Scientist: The target is a bacterial DUF1232 domain-containing protein, possibly just one domain of it. The site is a mostly helical surface, together with the chain's C-terminal end.

Target sequence: MNKQHRDFYQSLRTKISDFLKEEDGTASAKYADYLLMAPDMFHLLVRLSIDPDVPQTEKANLALAIAYFISPVDLLPEILVGPIGYLDDVAVATAALNGMINRTGDEIVKKHWAGDKDLLKVIKEVLGVADSMVGSGRWKKIKDMFS

Starting 77-residue minibinder: MENLIKDLKKLAGGSPIGKRVQAISDKFERFLKRSKDSEDILEAVSAFLELYWAVANGASEEVIAAKIDKLDRIINR

Backbone model:
Amino acid sequence: MNKQHRDFYQSLRTKISDFLKEEDGTASAKYADYLLMAPDMFHLLVRLSIDPDVPQTEKANLALAIAYFISPVDLLPEILVGPIGYLDDVAVATAALNGMINRTGDEIVKKHWAGDKDLLKVIKEVLGVADSMVGSGRWKKIKDMFS
Amino acid sequence: MENLIKDLKKLAGGSPIGKRVQAISDKFERFLKRSKDSEDILEAVSAFLELYWAVANGASEEVIAAKIDKLDRIINR
Repeated sequence: MNKQHRDFYQSLRTKISDFLKEEDGTASAKYADYLLMAPDMFHLLVRLSIDPDVPQTEKANLALAIAYFISPVDLLPEILVGPIGYLDDVAVATAALNGMINRTGDEIVKKHWAGDKDLLKVIKEVLGVADSMVGSGRWKKIKDMFS
Repeated sequence: MENLIKDLKKLAGGSPIGKRVQAISDKFERFLKRSKDSEDILEAVSAFLELYWAVANGASEEVIAAKIDKLDRIINR
């Protein structure tokens, strides 16, 4: 992982931690576990993007997800910026990873996963709440991005 | 990615600037098929997303042309 991506990763961890301290016990707590997964998901996307065993056809989708994380402005109309925008990033990463797993299997994705929780379980959970988390219209657009 | 590129071509339309957006989108697709450098791909995809956003939000032709030129420089490097 290059220095720019590592610096972003550390900044992301700090911003999410600070956000959750201020939103202690609020409506944001409903999705707090998924926000906490965002740095691990970003790290996974970056590790996959540089793995030569990842099919070339997947590299563009990985780059798309990484670019979305790094972008200071969400690229979909009506998506809010700021800490709530990290829920959109989690949804984006989930869509990208789920699509890749469906096309290529889970072996290479699991190889790079560094999170504490079971990756496939995390993906299934986010898929189950994505409509509520980011809104049905936005979720449809996010899924279409990685098709 | 393929659906996003298709959507941008639809949004671009048939105006002179829209035809330029369609043309650079075709170049971008060819770049994605041939490129193996992950950093080049990320940079190109980031520039493409900027172009997509500019078109989708109705930016001026001047802004759209600048985004086209940026993407073109990256994929022809």

Colleague: Structures and outcomes alike are predictions from modelled interfaces, not measurements.

Scientist: Each round mutates the baseline, our best binder so far, and I need something at least as good. Does S35E/S46K clear that bar?

Colleague: Yes, it is predicted to surpass it and becomes the baseline. Binder Glu35 keeps the backbone hydrogen bond to target Gln56, and Lys46 only grazes the target. Elsewhere, binder Leu32 gains a backbone bond to Gln56, while Ser38 and Trp53 settle against target Ser49 and Leu76. The benefit may be indirect.

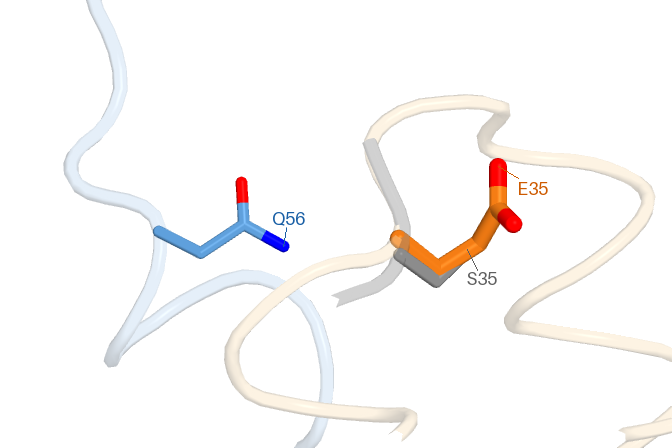
S35E beside target Gln56, with the old side chain gray, the new one orange and target residues blue. Each close-up shows one of several predicted models, with close polar atoms joined by dashes; the description keeps to bonds found in a majority of the models.

Scientist: Does N3G/K36H/L42I compromise recognition?

Colleague: Yes, severely, in the prediction. Binder Gly3 loses asparagine's hydrogen bond to the backbone of target Asp144. Binder Ile42 still meets target Ala63 and Ile66 but lets go of Ala67, so leucine's shape may suit that patch better.

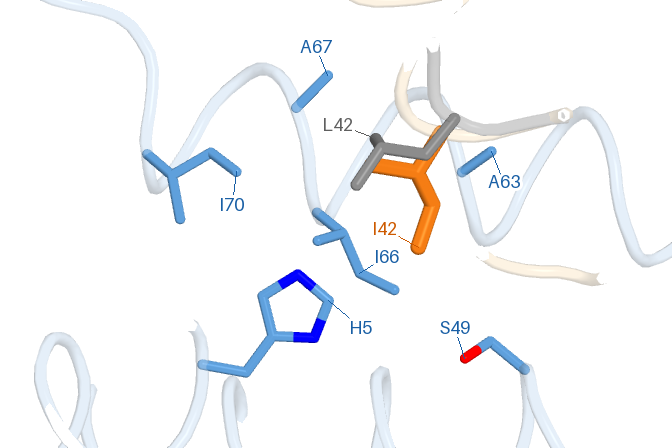
L42I near target Ala63, Ile66 and Ala67.

Scientist: Should we consider E2M/L49V/E50R a downgrade?

Colleague: Yes, a large predicted downgrade. The binder's shorter Val49 rests on target Leu75 instead of Leu64. Binder Arg50 gains a salt bridge to target Asp74, apparently too little to compensate.

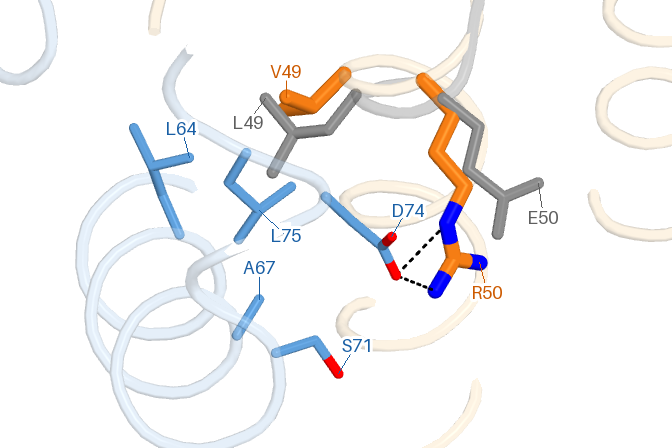
L49V/E50R near target Leu64, Asp74 and Leu75.

Scientist: Does L4I/E39Q/V45W hold the target more firmly?

Colleague: No, far less firmly by prediction, with no reliable pose. In the baseline, binder Leu4 and Val45 both lie against target Leu64, and Glu39 hydrogen-bonds to target Asn2. Tryptophan may be too bulky for valine's place, though its effect isn't isolated.

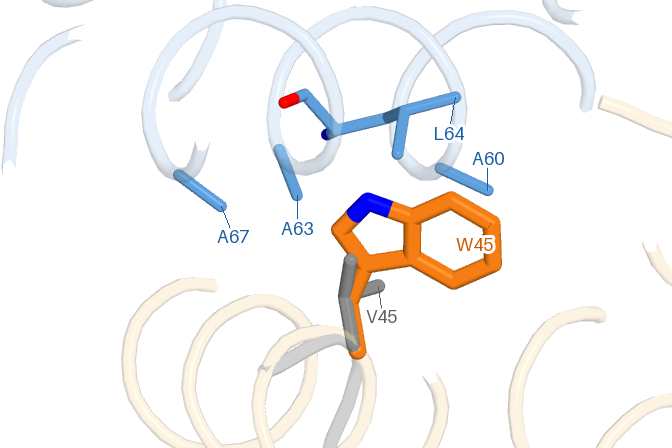
V45W laid onto the earlier pose, near target Ala63 and Leu64.

Scientist: Does E2L/F28Q at least match the baseline?

Colleague: No, it is predicted to fall far short. Binder Glu2 only brushes target Ser147, and Phe28 and both replacements make no lasting target contact, so the interface doesn't explain it. Losing phenylalanine might destabilize the binder's own fold.

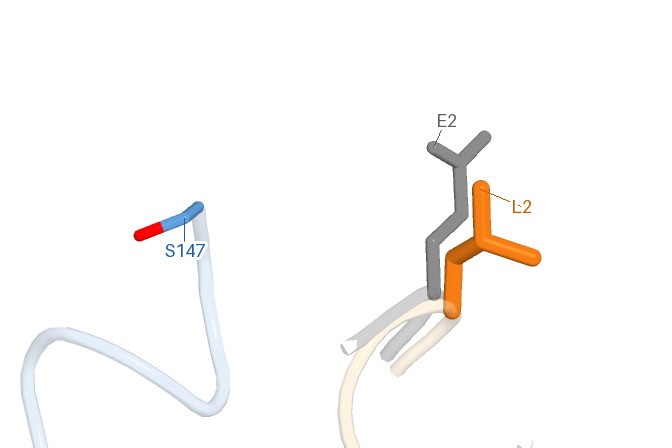
E2L near target Ser147.

Scientist: Does recognition suffer with L4E/E35S?

Colleague: Yes, predicted recognition suffers greatly, and no convincing complex forms. E35S merely restores the starting serine, so suspicion falls on binder Glu4, which puts a charge where leucine covers the target's hydrophobic Leu64.

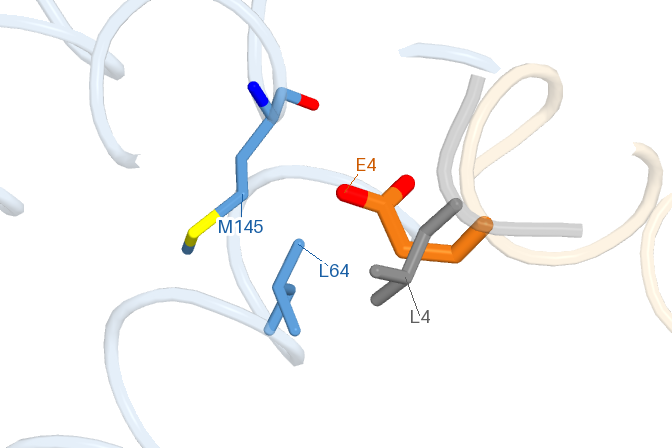
L4E near target Leu64 and Met145.

Scientist: Is E2K/N3G a step down?

Colleague: Yes, a steep one, as modelled. Binder Lys2 has no stable partner, while Gly3 gives up the bond to target Asp144 and most contact with Ser147. Binder Trp53 also leaves target Leu76. Flexible glycine may loosen the start of the binder's first helix.

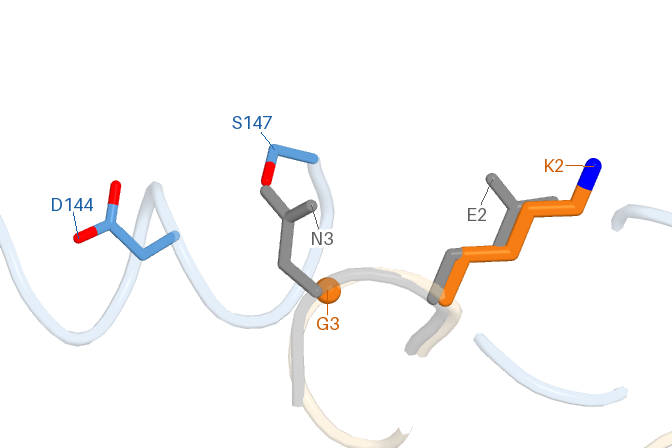
E2K/N3G near target Asp144 and Ser147.

Scientist: Is the grip any firmer with L32H/K36R/K46F?

Colleague: No, it is expected to be much weaker, and the binder's placement is uncertain. Its original lysines only skim the target, whereas Leu32 packs against target Ala60 and bonds to Gln56. A more polar histidine may suit that spot poorly.

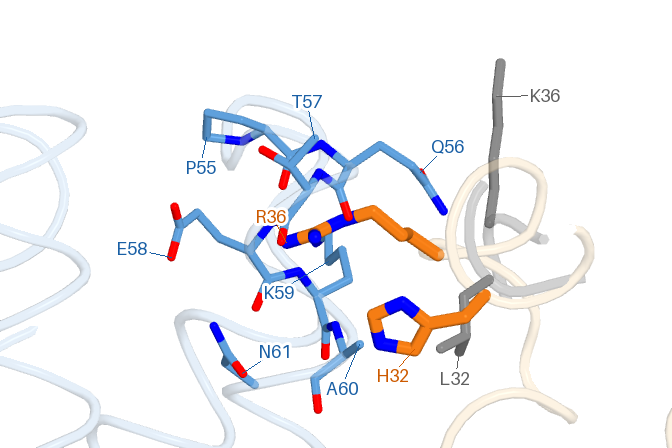
L32H/K36R laid onto the earlier pose, near target Gln56 and Ala60.

Scientist: Does L49K/E50Q meet the baseline's standard?

Colleague: No, the prediction puts it far below, without a dependable pose. Binder Glu50 hardly reaches target Leu75, but Leu49 sits against target Leu64. Placing a charge on that nonpolar surface is the likelier problem.

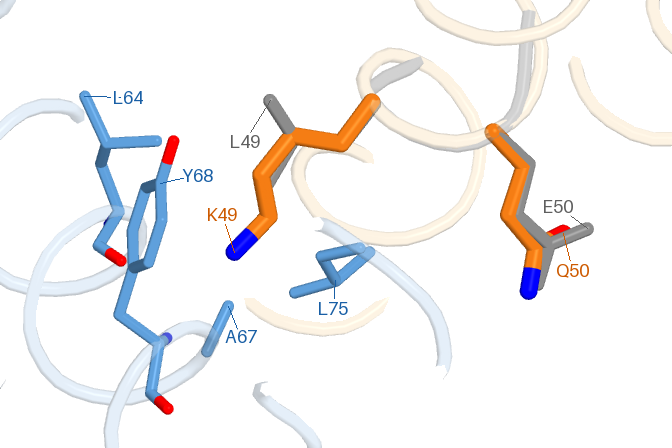
L49K/E50Q near target Leu64 and Leu75.

Scientist: Does E39W/L42Q impair recognition?

Colleague: Yes, the computed loss is large. Binder Trp39 trades a hydrogen bond to target Asn2 for packing against Asn2 and His5. Binder Gln42 bonds to target His5 and Ser49 but abandons Ile66 and Ala67. The new bonds seem a poor exchange for hydrophobic coverage.

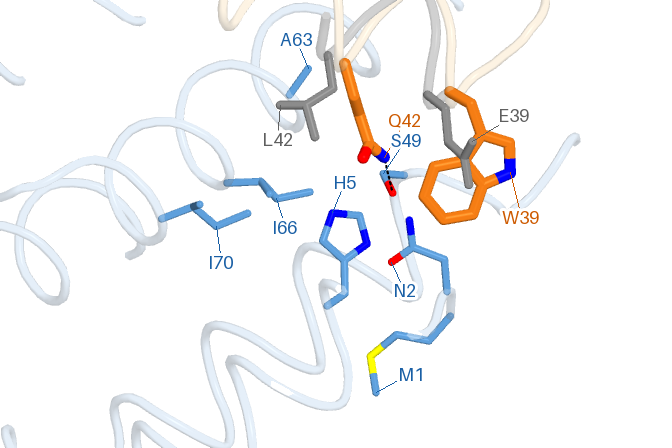
E39W/L42Q near target Asn2, His5, Ser49 and Ile66.

Scientist: Would L4Q/E39R count as a downgrade?

Colleague: Yes, a major one in the model, which finds no trustworthy arrangement. The binder loses a leucine that covers target Leu64 and reverses the charge facing target Asn2. Either could contribute.

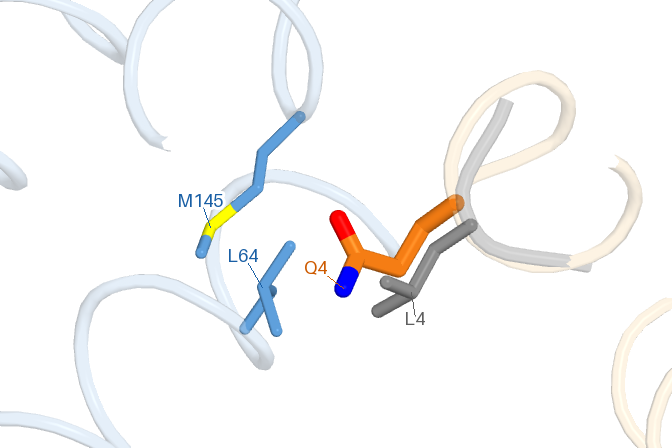
L4Q near target Leu64 and Met145.

Scientist: Does L4A/L32R bind more tightly?

Colleague: No, predicted binding is far looser, and the pose changes. Binder Ala4 meets target His43 instead of Leu64, and Arg32 loses leucine's contacts with target Gln56 and Ala60. The two leucines probably help set the binder's position.

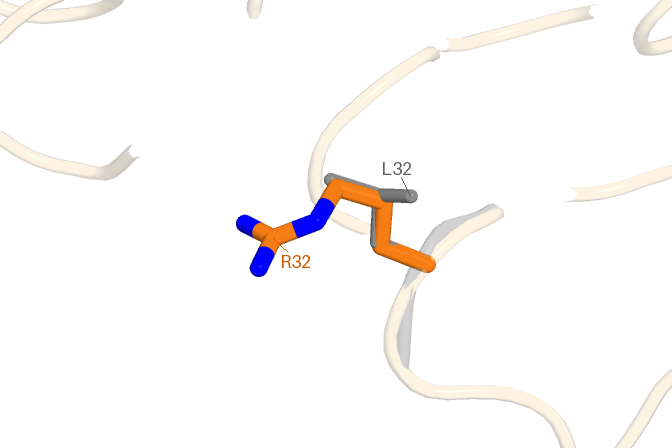
L32R with the old binder laid onto the new pose, and no target residue close enough to draw.

Scientist: Is Q22K/K36D at least as good as the baseline?

Colleague: No, it is predicted to be far worse. Binder position 22 stays off the interface and position 36 still just grazes target Gln56, so the contacts offer no explanation.

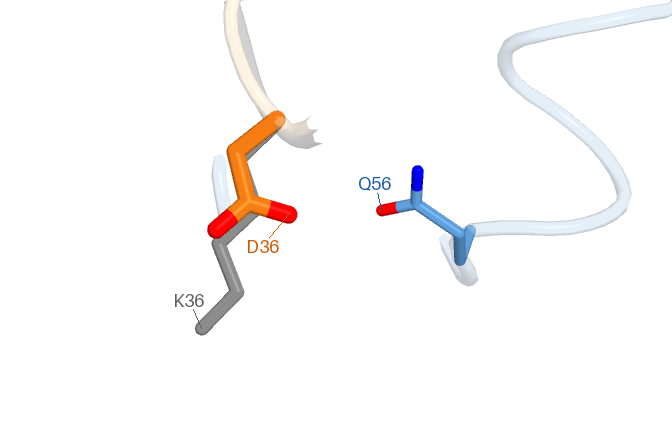
K36D near target Gln56.

Scientist: Is recognition compromised by M1H/K36N?

Colleague: Yes, heavily, according to the model, and no clear pose emerges. Binder Met1 lies across target Ala60 and Leu64, with backbone bonds to Asn61 and Met145. Histidine may be unable to mimic the flexible, nonpolar side chain that seats this end.

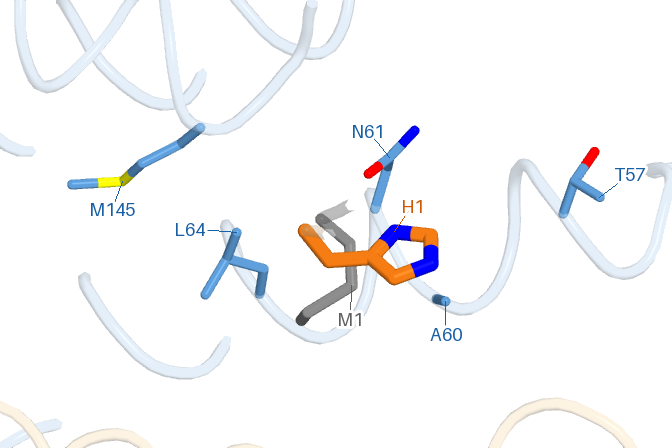
M1H near target Ala60, Asn61, Leu64 and Met145.

Scientist: Is L4M/K10R/W53A a downgrade?

Colleague: No, it is a predicted upgrade and the new baseline. Binder Met4 keeps the packing against target Leu64, and Ala53 retains target Leu76 and Pro77 while releasing Leu75. Binder Met1, Glu2 and Asn3 gain backbone-to-backbone bonds with target Ser147.

That pairing may outweigh the costs: binder Asn3, Ser38 and Leu49 lose contacts with target Asp144, Ser49 and Leu64 respectively, and Arg10 sits near the target's like-charged Lys141. No single mutation can take the credit.

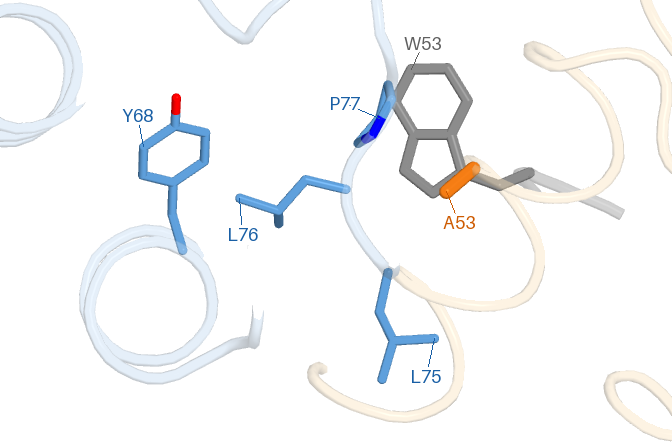
W53A near target Leu75, Leu76 and Pro77.

Scientist: Does K27E/K36H leave the target more firmly bound?

Colleague: Yes, more firmly by prediction, so it becomes the baseline. Binder position 27 remains off the interface, and His36 brushes target Gln56 as lysine does. Backbone bonding to Gln56 shifts from binder Leu32 and Glu35 to Arg34, but that also happens with N3G/K36H/L42I, so the contacts leave the gain unexplained.

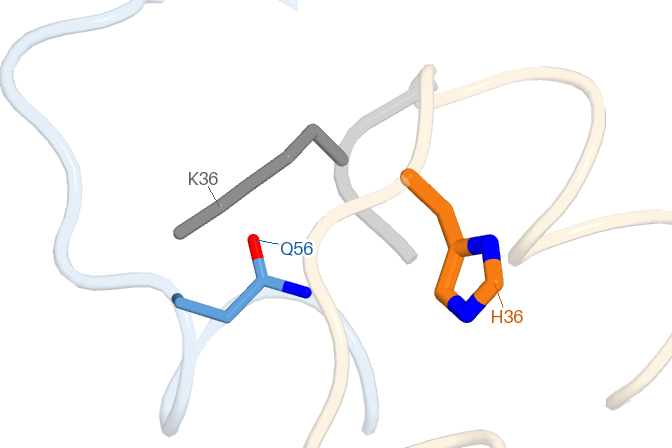
K36H near target Gln56.

Scientist: Does L42F/N57A clear this new bar?

Colleague: No, it is expected to miss by a wide margin. Binder Phe42 keeps leucine's partners and adds target His5, but Ala57 loses asparagine's hydrogen bonds to the backbone of target Leu76 and Glu78. Binder Leu49, Glu50 and Tyr52 also lose packing along that target loop. The missing bonds, the larger ring or both may be responsible.

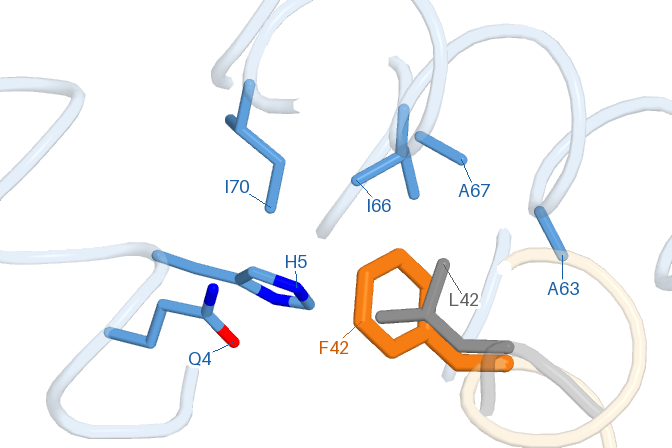
L42F near target His5, Ala63, Ile66 and Ala67.

Scientist: Does L42Y/K46D harm recognition?

Colleague: Yes, predicted recognition drops sharply, leaving no credible pose. Tyrosine may crowd binder Leu42's patch, while short, charged aspartate probably cannot replace Lys46's packing against target Ala67 and Ile70.

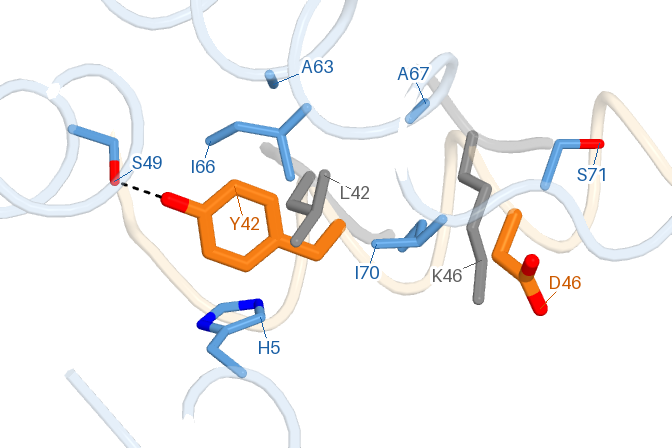
L42Y/K46D near target Ala63, Ile66, Ala67 and Ile70.

Scientist: Which design is best overall?

Colleague: The one carrying L4M/K10R/K27E/S35E/K36H/S46K/W53A. It is predicted to bind far better than the start, with a confidently modelled interface.

Final sequence: MENMIKDLKRLAGGSPIGKRVQAISDEFERFLKREHDSEDILEAVKAFLELYAAVANGASEEVIAAKIDKLDRIINR

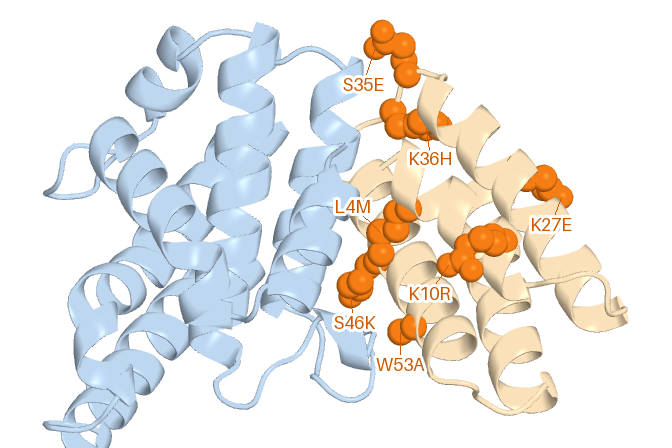
The final complex, with the target pale blue, the binder pale orange and side chains that differ from the start as orange spheres.

Scientist: So what does this target want from a binder?

Colleague: The predictions favor medium-sized hydrophobic side chains over target Ala60, Ala63, Leu64, Ile66 and Ala67, supplied by binder Met1, Met4, Leu32, Leu42, Val45 and Leu49. Around that core, they favor hydrogen bonds involving backbone: binder residues 1 to 3 with the target's C-terminal end, the binder loop around Arg34 with target Gln56, and binder Asn57 with target Leu76 and Glu78. Alanine suffices at binder position 53.

Because the mutations come in groups, the warnings are inferences. In the binder, the predictions disfavor polar or charged replacements in the core, rings at 42 or 45, beta-branching at 4, 42 or 49, and removing the side chains of Asn3, residue 4 or Asn57. An added salt bridge or hydrogen bond does not appear to repay lost hydrophobic fit.